Scientist: A phenylalanine on one helix of our target, a bacterial ABC transporter domain-containing protein, sits ringed by nanobody side chains.

The target is MIEVNDLHKSFGKVKVLNGIHLEYHPGKIYGLVGENGAGKTTLFNCIMGIYDYTGSITKSKTLKTGYLSASSFFYSQITGLEHLEFCMKAKGLPVNTPTIQHLNEIFQLPLDRYAAEYSTGMKKKLGFMALLLQDNDVFILDEPFNGVDLKGCILMKRLIRQLKAKEKTVIISSHLIASLREICDIIHYLNEGVIYKEYHEETTEEIEEDILCNTKS

The starting nanobody is QVQLVESGGGLVQAGGSLRLSCAASGFTLSTGVNGWYRQAPGKQRELVAAIASNGYTFYADFVKGRFTISRGNAKNTVYLQMNSLSVEDTAVYYCATARNPQLWFGGESYWGQGTQVTVSS

Predicted complex (target, then binder):
């Protein structure tokens, strides 16, 4: 469980998070929707301990959190396989090549090629594979479907549902409400630095209408 | 504001040693992945070495055994000890760090300005 209470974050004079209150529980898939610049990535960076903040974020010291960032860019001459091996070693895990190859039966990435040569969608698949190979309890996925082909999105969604079935916590941001509605148990709308609303059973259209009618432009 | 400042470059004879330092401000290096890269004239920027938040290190094949990456957490500084230098090691060396502690080697968010290393025969 991750508990966020009265979380504030500013960059100079610009206030980005203005009192966030959230709870993330095992066995659920959470959606985070908001416009670009609404603070989705800022919130994730605070939870990951990358950004400082005021307020509190409470989680077990043993809770292992994986983060797939929205942009994937490789400067180095590192193969897909070397990237996966580094990510496992960075978490103190032994590298098991047969396990990596077995997981790659799903995504069919050319692991012997440089990751910098991958398409945007292939880079996201590689990043998601790294999180699956790590021993994570919480999966924070920032825009994970953007740039991924239809088949890749179907496969990623199936694996996300399996993570839920294993009592993992999955948190997904997207600007596409329909993508979140399909797989998320709960959707949070981030607006003006606060969680404006929490949706449970509402359809995509109901959420969109609520946003248009009840948030002042 | 995050800043990375490299130092320790210069001219050295082949077979010699240099120690590069990268001091960080505005970001705690031990929370991310830190790396050294190099770029020779007319060549692509390439990874030299990386150190993860847990201290695990990775070295490119061409420098394994000669170079050592380390991090001084109290000084918020990452180092590259370079031994047995050859003319092929001549390049501008860059320090970089990734904001995301779950580093994908393409997630480096901050770069230094670079320090020149020149190895003469």
């Amino acid at each position: 469980m991750i508990e966020v209470n009265d979380l504030h974050k500013s960059f100079g004079k610009v206030k980005v998070l203005n009192g966030i209150h959230l709870e993330y529980h095992p066995g659920k898939i959470y959606g985070l929707v908001g416009e670009n610049g609404a603070g989705k990535t800022t919130l994730f960076n605070c939870i990951m301990g990358i950004y400082d903040y005021t307020g509190s974020i409470t989680k077990s010291k043993t809770l292992k959190t994986g983060y797939l960032s929205a942009s994937s860019f490789f400067y180095s001459q590192i193969t897909g396989l070397e990237h996966l091996e580094f990510c496992m070693k960075a978490k103190g895990l032994p590298v098991n090549t047969p396990t990596i190859q077995h997981l790659n039966e799903i995504f069919q990435l050319p692991l012997d090629r440089y990751a910098a040569e991958y398409s945007t969608g292939m880079k996201k698949k590689l990043g998601f594979m790294a999180l699956l190979l790590q021993d994570n309890d919480v999966f924070i996925l920032d825009e994970p479907f953007n740039g991924v082909d239809l088949k890749g999105c179907i496969l990623m969604k199936r694996l996300i549902r399996q993570l839920k079935a294993k009592e993992k916590t999955v948190i997904i941001s997207s600007h596409l409400i329909a993508s979140l509605r399909e797989i998320c148990d709960i959707i949070h709308y981030l607006n003006e630095g606060v969680i404006y609303k929490e949706y449970h059973e509402e359809t995509t259209e109901e959420i969109e209408e609520d946003i248009l009618c009840n948030t002042k432009s | 504001q995050v800043q990375l400042v490299e130092s320790g470059g210069g001219l050295v004879q082949a077979g010699g040693s240099l120690r590069l330092s990268c001091a960080a401000s505005g970001f705690t290096l031990s929370t991310g992945v830190n790396g050294w890269y190099r770029q020779a004239p007319g060549k692509q920027r390439e990874l030299v070495a990386a150190i993860a938040s847990n201290g695990y290190t990775f070295y490119a094949d061409f420098v394994k055994g000669r170079f050592t990456i380390s991090r001084g957490n109290a000084k918020n500084t990452v180092y590259l000890q370079m031994n047995s230098l050859s003319v092929e090691d001549t390049a501008v060396y860059y320090c970089a760090t990734a904001r995301n502690p779950q580093l994908w080697f393409g997630g480096e968010s901050y770069w230094g300005q670079g320090t020149q290393v020149t190895v003469s025969s």

Colleague: That is Phe86, numbering sequentially along each chain rather than by an antibody scheme. Every structure and binding effect here is computed, not measured.

Scientist: In the binder's CDR3, Pro101 and Leu103 lack steady contacts, and Gly106 grazes target Phe73 and Tyr75. Does P101M+L103Q+G106L retain less affinity than the start?

Colleague: Yes, far less is predicted. Met101 reaches target Phe86, Cys87 and Ala90, Gln103 meets Ile50, and Leu106 meets Ser69. These added contacts don't explain the loss.

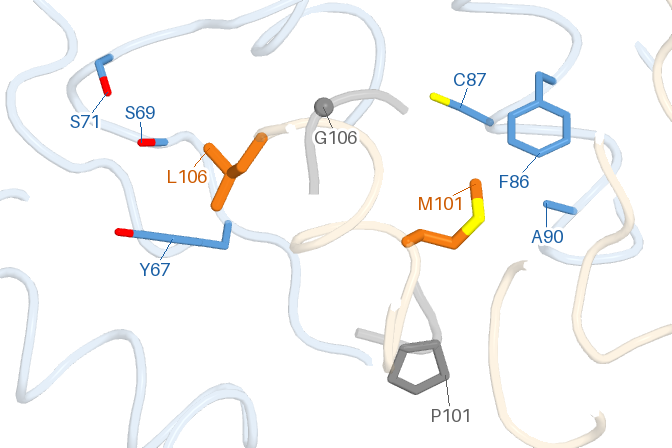
G106L and P101M near target Ser69 and Phe86, with old side chains overlaid in gray, new ones orange and target residues blue. Only one of the repeated predictions is pictured each time, with dashes for its possible hydrogen bonds; only those that persist from model to model count as bonds in the text.

Scientist: CDR2's Tyr56 rests on target Phe86 and Lys89, while the binder's Leu103 is unengaged. How would you characterise Y56D+L103I?

Colleague: Severely impaired predicted binding, with no reliable pose. Losing the aromatic ring may hurt, but the isoleucine could also be responsible.

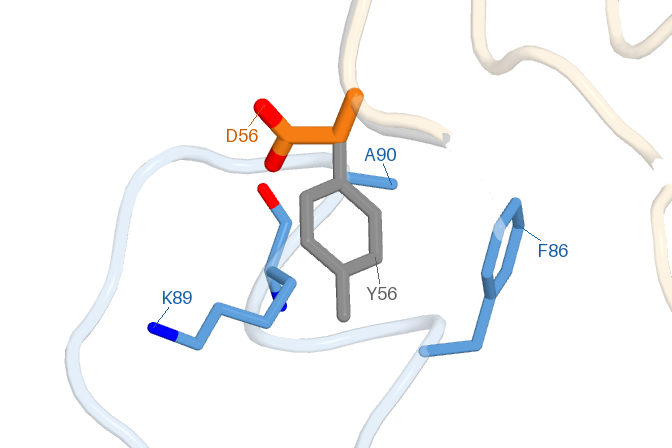
Y56D, laid onto the earlier pose, beside target Phe86 and Lys89.

Scientist: The binder's Gly106 only brushes the target, and Glu108 has no steady partner. Would G106R+E108H strengthen binding?

Colleague: Yes, in the model, and this becomes the incumbent. Arg106 hydrogen-bonds to the target's Ser71 backbone and lies against Phe74, while His108 bonds to Ser69. Both probably help anchor CDR3 to this target loop.

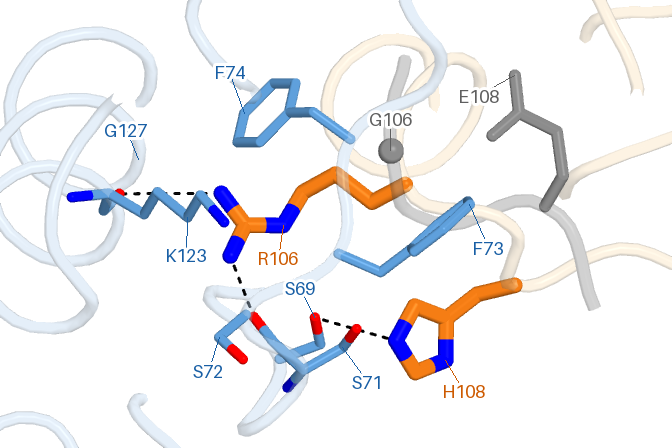
G106R+E108H beside target Ser69, Ser71 and Phe74.

Scientist: Binder Trp104 touches target Phe86, Phe105 nestles among Phe74, Ile78 and Phe86, and Tyr110 bonds to Ile50's backbone. Does W104L+F105M+Y110F bind less well?

Colleague: No, about as well by prediction, so the incumbent stays. Leu104 disengages, Met105 keeps target Ile78 and Phe86 but loses a backbone bond to Tyr75, and Phe110 leans on Ile50. New contacts elsewhere may compensate.

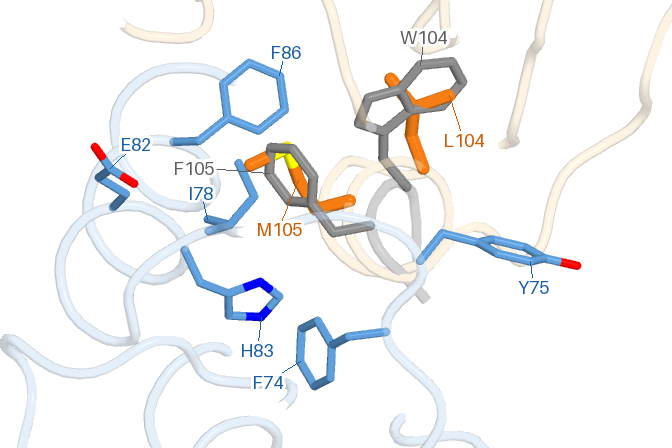
F105M and W104L near target Phe74, Ile78 and Phe86.

Scientist: Binder Thr57 is unengaged, Arg99 bonds to target Gly49 and touches Ile50, and Trp104 meets Phe86. Does T57I+R99A+W104F outperform the incumbent?

Colleague: Yes, it is predicted to, and all three carry forward. Ile57 skims target Phe86, Ala99 skims Met48, and Phe104 has no steady partner. Smaller CDR3 side chains may let the binder settle differently, since framework Glu46 and Leu47 now reach target Gln77 and Ile78.

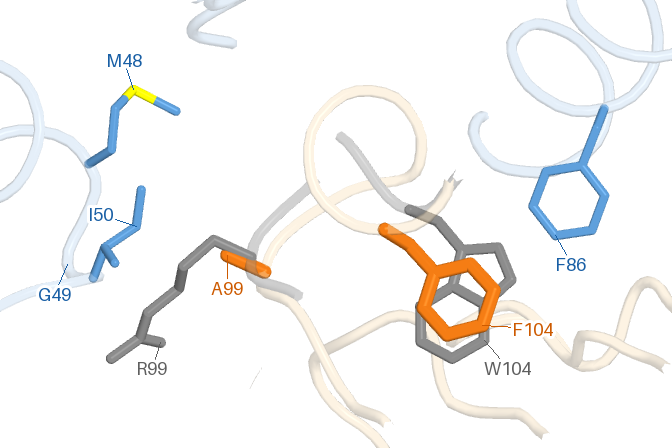
R99A and W104F with target Met48, Ile50 and Phe86.

Scientist: The binder's Arg106 now bonds to the backbones of target Ser71 and Lys123, while binder Ser109 is unengaged. Does R106G+S109D retain less affinity?

Colleague: Yes, computed affinity drops. Gly106 merely grazes target Phe73, and Asp109 finds no partner. Losing arginine's hydrogen bonds is a plausible cause.

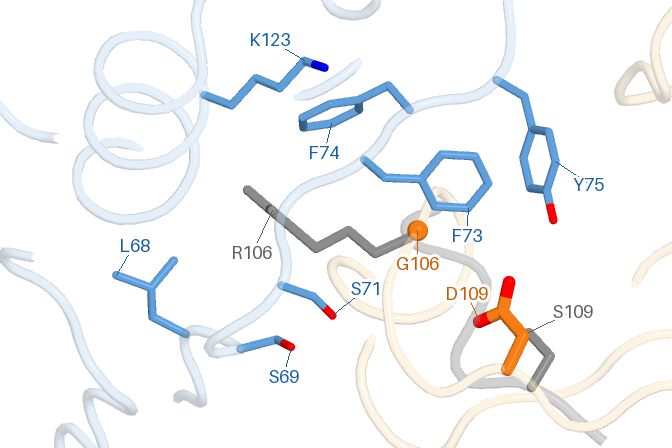
R106G+S109D with target Ser71, Phe73 and Lys123.

Scientist: Binder Phe58 covers target Ile78, Glu82 and Phe86, and Leu103 now touches target Ile50 and Tyr67. Characterise the outcome of F58Y+L103I.

Colleague: Greatly impaired binding in the model. Both keep their partners, and Tyr58 adds hydrogen bonds to target Glu82 and Gln77's backbone. However, framework Glu46 and Leu47 lose their packing, so accommodating the hydroxyl may shift the binder.

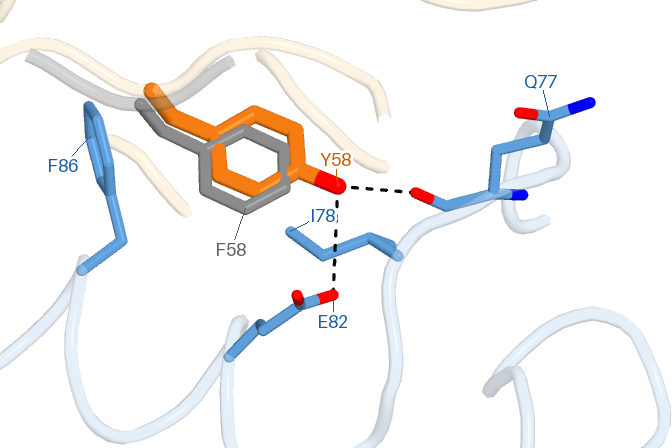
F58Y among target Gln77, Ile78, Glu82 and Phe86.

Scientist: Binder Ser53 brushes target Ala90, Leu103 rests on Ile50 and Tyr67, and Arg106 grips the target backbone. Would S53M+L103N+R106L bind more strongly?

Colleague: No, predicted binding weakens sharply. Met53 presses on target Ala90 and Leu106 on Ser72 and Phe74, but Asn103 hardly reaches its neighbours. Lost packing there and lost arginine bonds probably outweigh the gains.

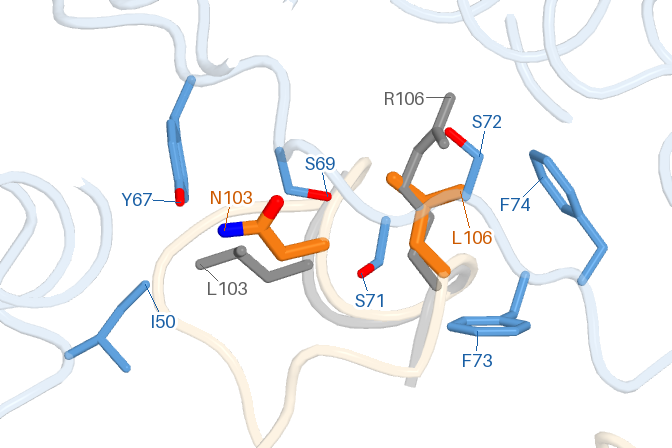
R106L and L103N near target Ile50, Tyr67 and Phe74.

Scientist: Binder Tyr56 lies on target Phe86 and Lys89, and Asn100 grazes Met48. Does Y56E+N100I bind less well?

Colleague: No, it is expected to bind about as well, and isn't kept. Glu56 retains only target Lys89, whose charge suits it, while Ile100 meets Met48 and Tyr67. That hydrophobic contact may offset the missing ring.

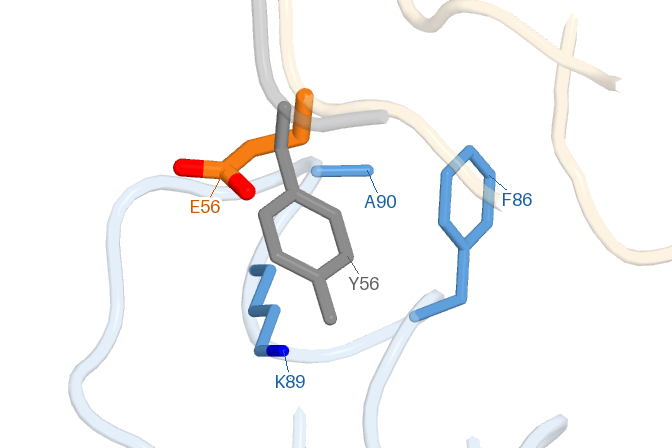
Y56E beside target Phe86, Lys89 and Ala90.

Scientist: Next to the backbone-bonding Arg106, the binder's Gly107 skims target Tyr75. Does R106V+G107Y outperform the incumbent?

Colleague: No, it underperforms in the prediction. Val106 touches target Ser71 and Phe74, and Tyr107 lies against Phe73 and Tyr75, pairing backbones with Phe73. Apparently this cannot replace arginine's bonds.

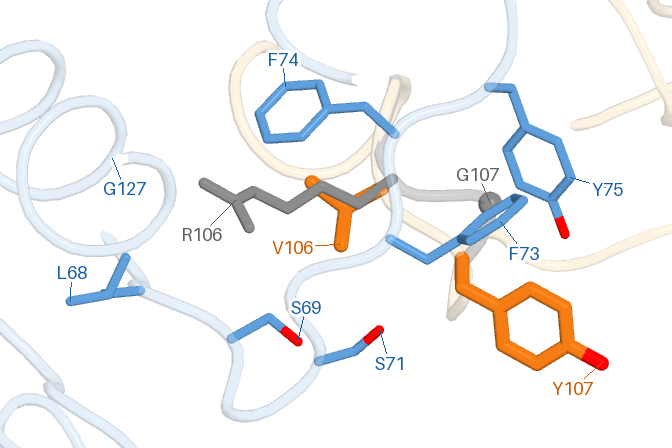
R106V+G107Y beside target Ser71, Phe73, Phe74 and Tyr75.

Scientist: Binder Ala50 and Pro101 both touch target Phe86, the proline also meets Cys87, and His108 rests on Ser71. Does A50S+P101T+H108I retain less affinity?

Colleague: Yes, much less by computation, and no dependable pose emerges. Hydroxyls may suit that hydrophobic patch poorly, and removing proline may loosen CDR3, though the substitutions can't be separated.

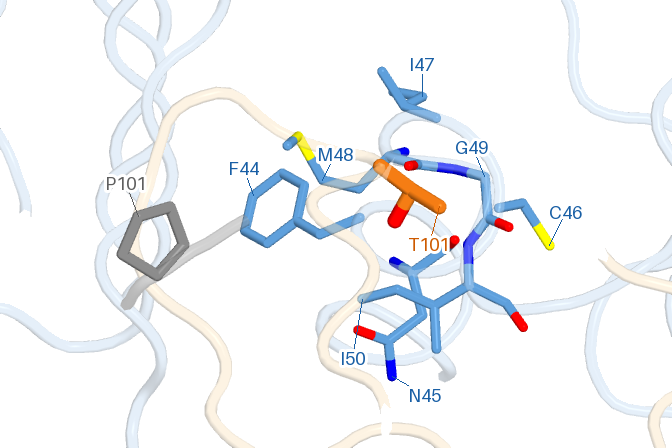
P101T, laid onto the earlier pose, with target Met48, Gly49 and Ile50.

Scientist: Binder Tyr56 and Phe58 both press on target Phe86. How would you characterise Y56K+F58S?

Colleague: Heavily impaired predicted binding, without a trustworthy pose. Removing both rings probably dismantles the packing there, and Lys56 may repel target Lys89.

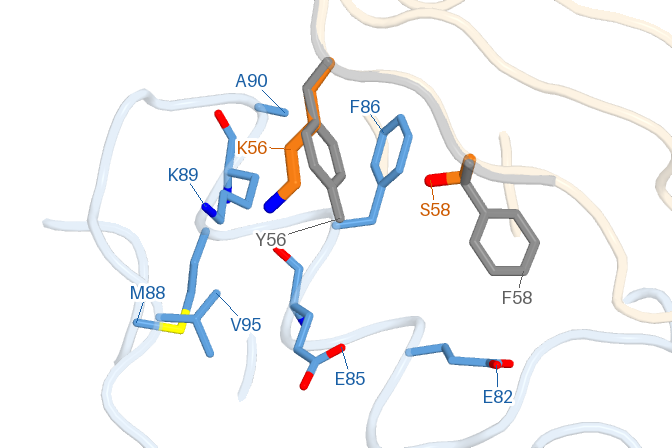
Y56K+F58S, laid onto the earlier pose, near target Glu82, Phe86 and Lys89.

Scientist: Binder Pro101 sits on target Phe86 and Cys87, and Arg106 bonds to Ser71 and Lys123. With P101V+R106S, would binding get stronger?

Colleague: No, it is predicted to weaken. Val101 preserves the proline's contacts, but Ser106 only brushes target Ser69, Ser71 and Phe73. Serine is polar, yet seemingly too short for arginine's job.

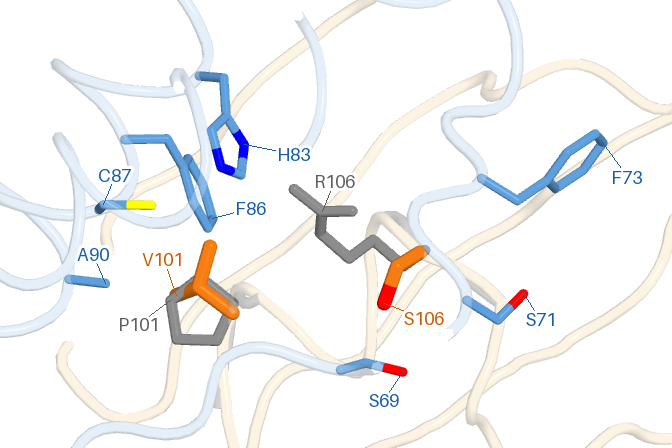
P101V+R106S with target Ser71, Phe86 and Cys87.

Scientist: Beside Pro101 and its helix contacts, the binder's Gln102 bonds to target His83 and Gly127's backbone and touches Leu131. Does the P101F+Q102F mutant bind less well?

Colleague: Yes, far less well in the model, which finds no convincing pose. Two bulky rings may overcrowd this spot, and phenylalanine cannot reproduce glutamine's side-chain hydrogen bonding.

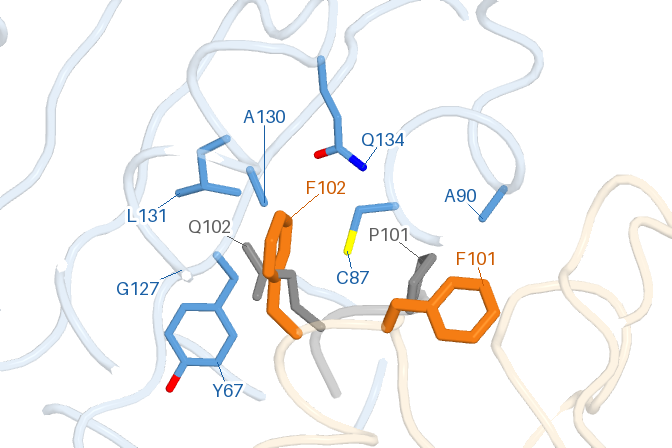
P101F+Q102F near target Cys87, Gly127 and Leu131.

Scientist: Neither CDR1's Asn34 nor CDR3's Ser109 steadily touches the target. Does N34T+S109G outperform the incumbent?

Colleague: Yes, by prediction, and it takes over. Neither new residue engages the target, so contacts don't explain the gain. An effect on loop shape is possible.

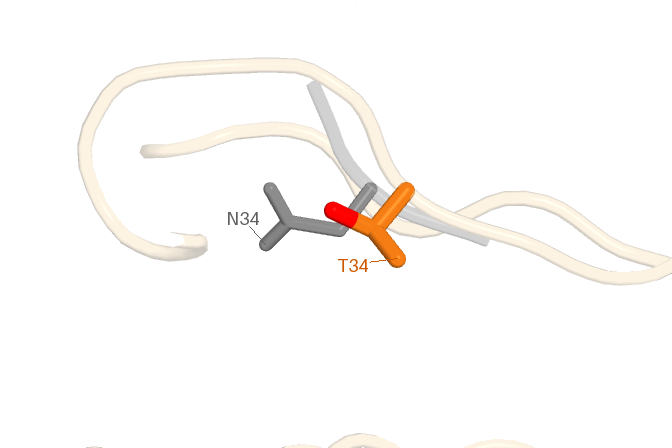
N34T, with no target residue close enough to draw.

Scientist: Binder Ala52 tucks against target Phe86 and Ala90, and Phe58 against Ile78, Glu82 and Phe86. Does A52E+F58Y retain less affinity?

Colleague: Yes, far less is expected. Glu52 keeps alanine's partners, perhaps burying a charge against nonpolar groups. Tyr58 again bonds to target Gln77 and Glu82 while framework Glu46 and Leu47 lose contacts. That repetition casts suspicion on the tyrosine, although it never appears alone.

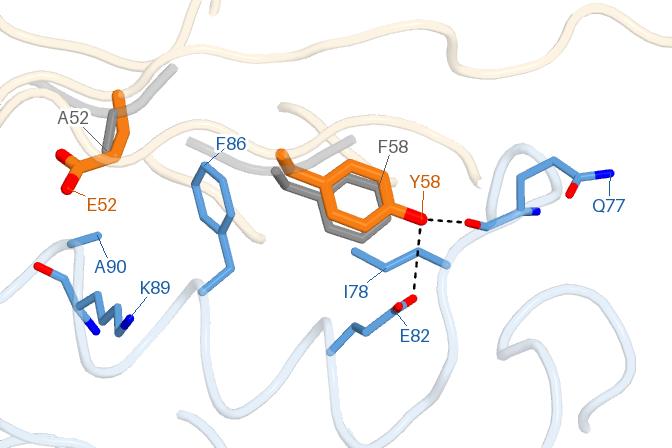
A52E+F58Y near target Gln77, Glu82, Phe86 and Ala90.

Scientist: Which design is best overall?

Colleague: N34T+T57I+R99A+W104F+G106R+E108H+S109G, predicted to bind far better than the start, with a confidently modelled interface.

Its sequence is QVQLVESGGGLVQAGGSLRLSCAASGFTLSTGVTGWYRQAPGKQRELVAAIASNGYIFYADFVKGRFTISRGNAKNTVYLQMNSLSVEDTAVYYCATAANPQLFFRGHGYWGQGTQVTVSS

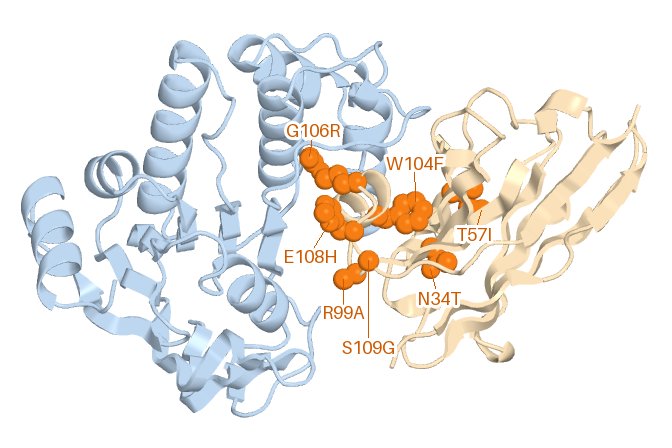
The final complex, with the target pale blue, the binder pale orange and side chains that differ from the start as orange spheres.

Scientist: So what does this target want from a binder?

Colleague: The predictions favor a nonpolar collar around target Phe86, built from the binder's small Ala50 and Ala52, its Pro101, and its aromatic Phe58 and Phe105. Binder positions 56 and 105 have some latitude, accepting glutamate and methionine respectively alongside other substitutions.

They also favor a long hydrogen-bond donor at binder position 106, where arginine reaches the backbones of target Ser71 and Lys123. Every mutant that removes it fares worse, though each carries other changes. In support, binder His108 bonds to target Ser71, Gln102 bonds to Gly127, Leu103 covers Ile50 and Tyr67, and framework Glu46 and Leu47 hold Gln77 and Ile78.

They disfavor combinations that put polar groups at binder positions 50, 52 or 58, replace Pro101 or Leu103, or crowd position 102. Extra contacts alone do not guarantee better predicted binding, especially when existing ones are lost.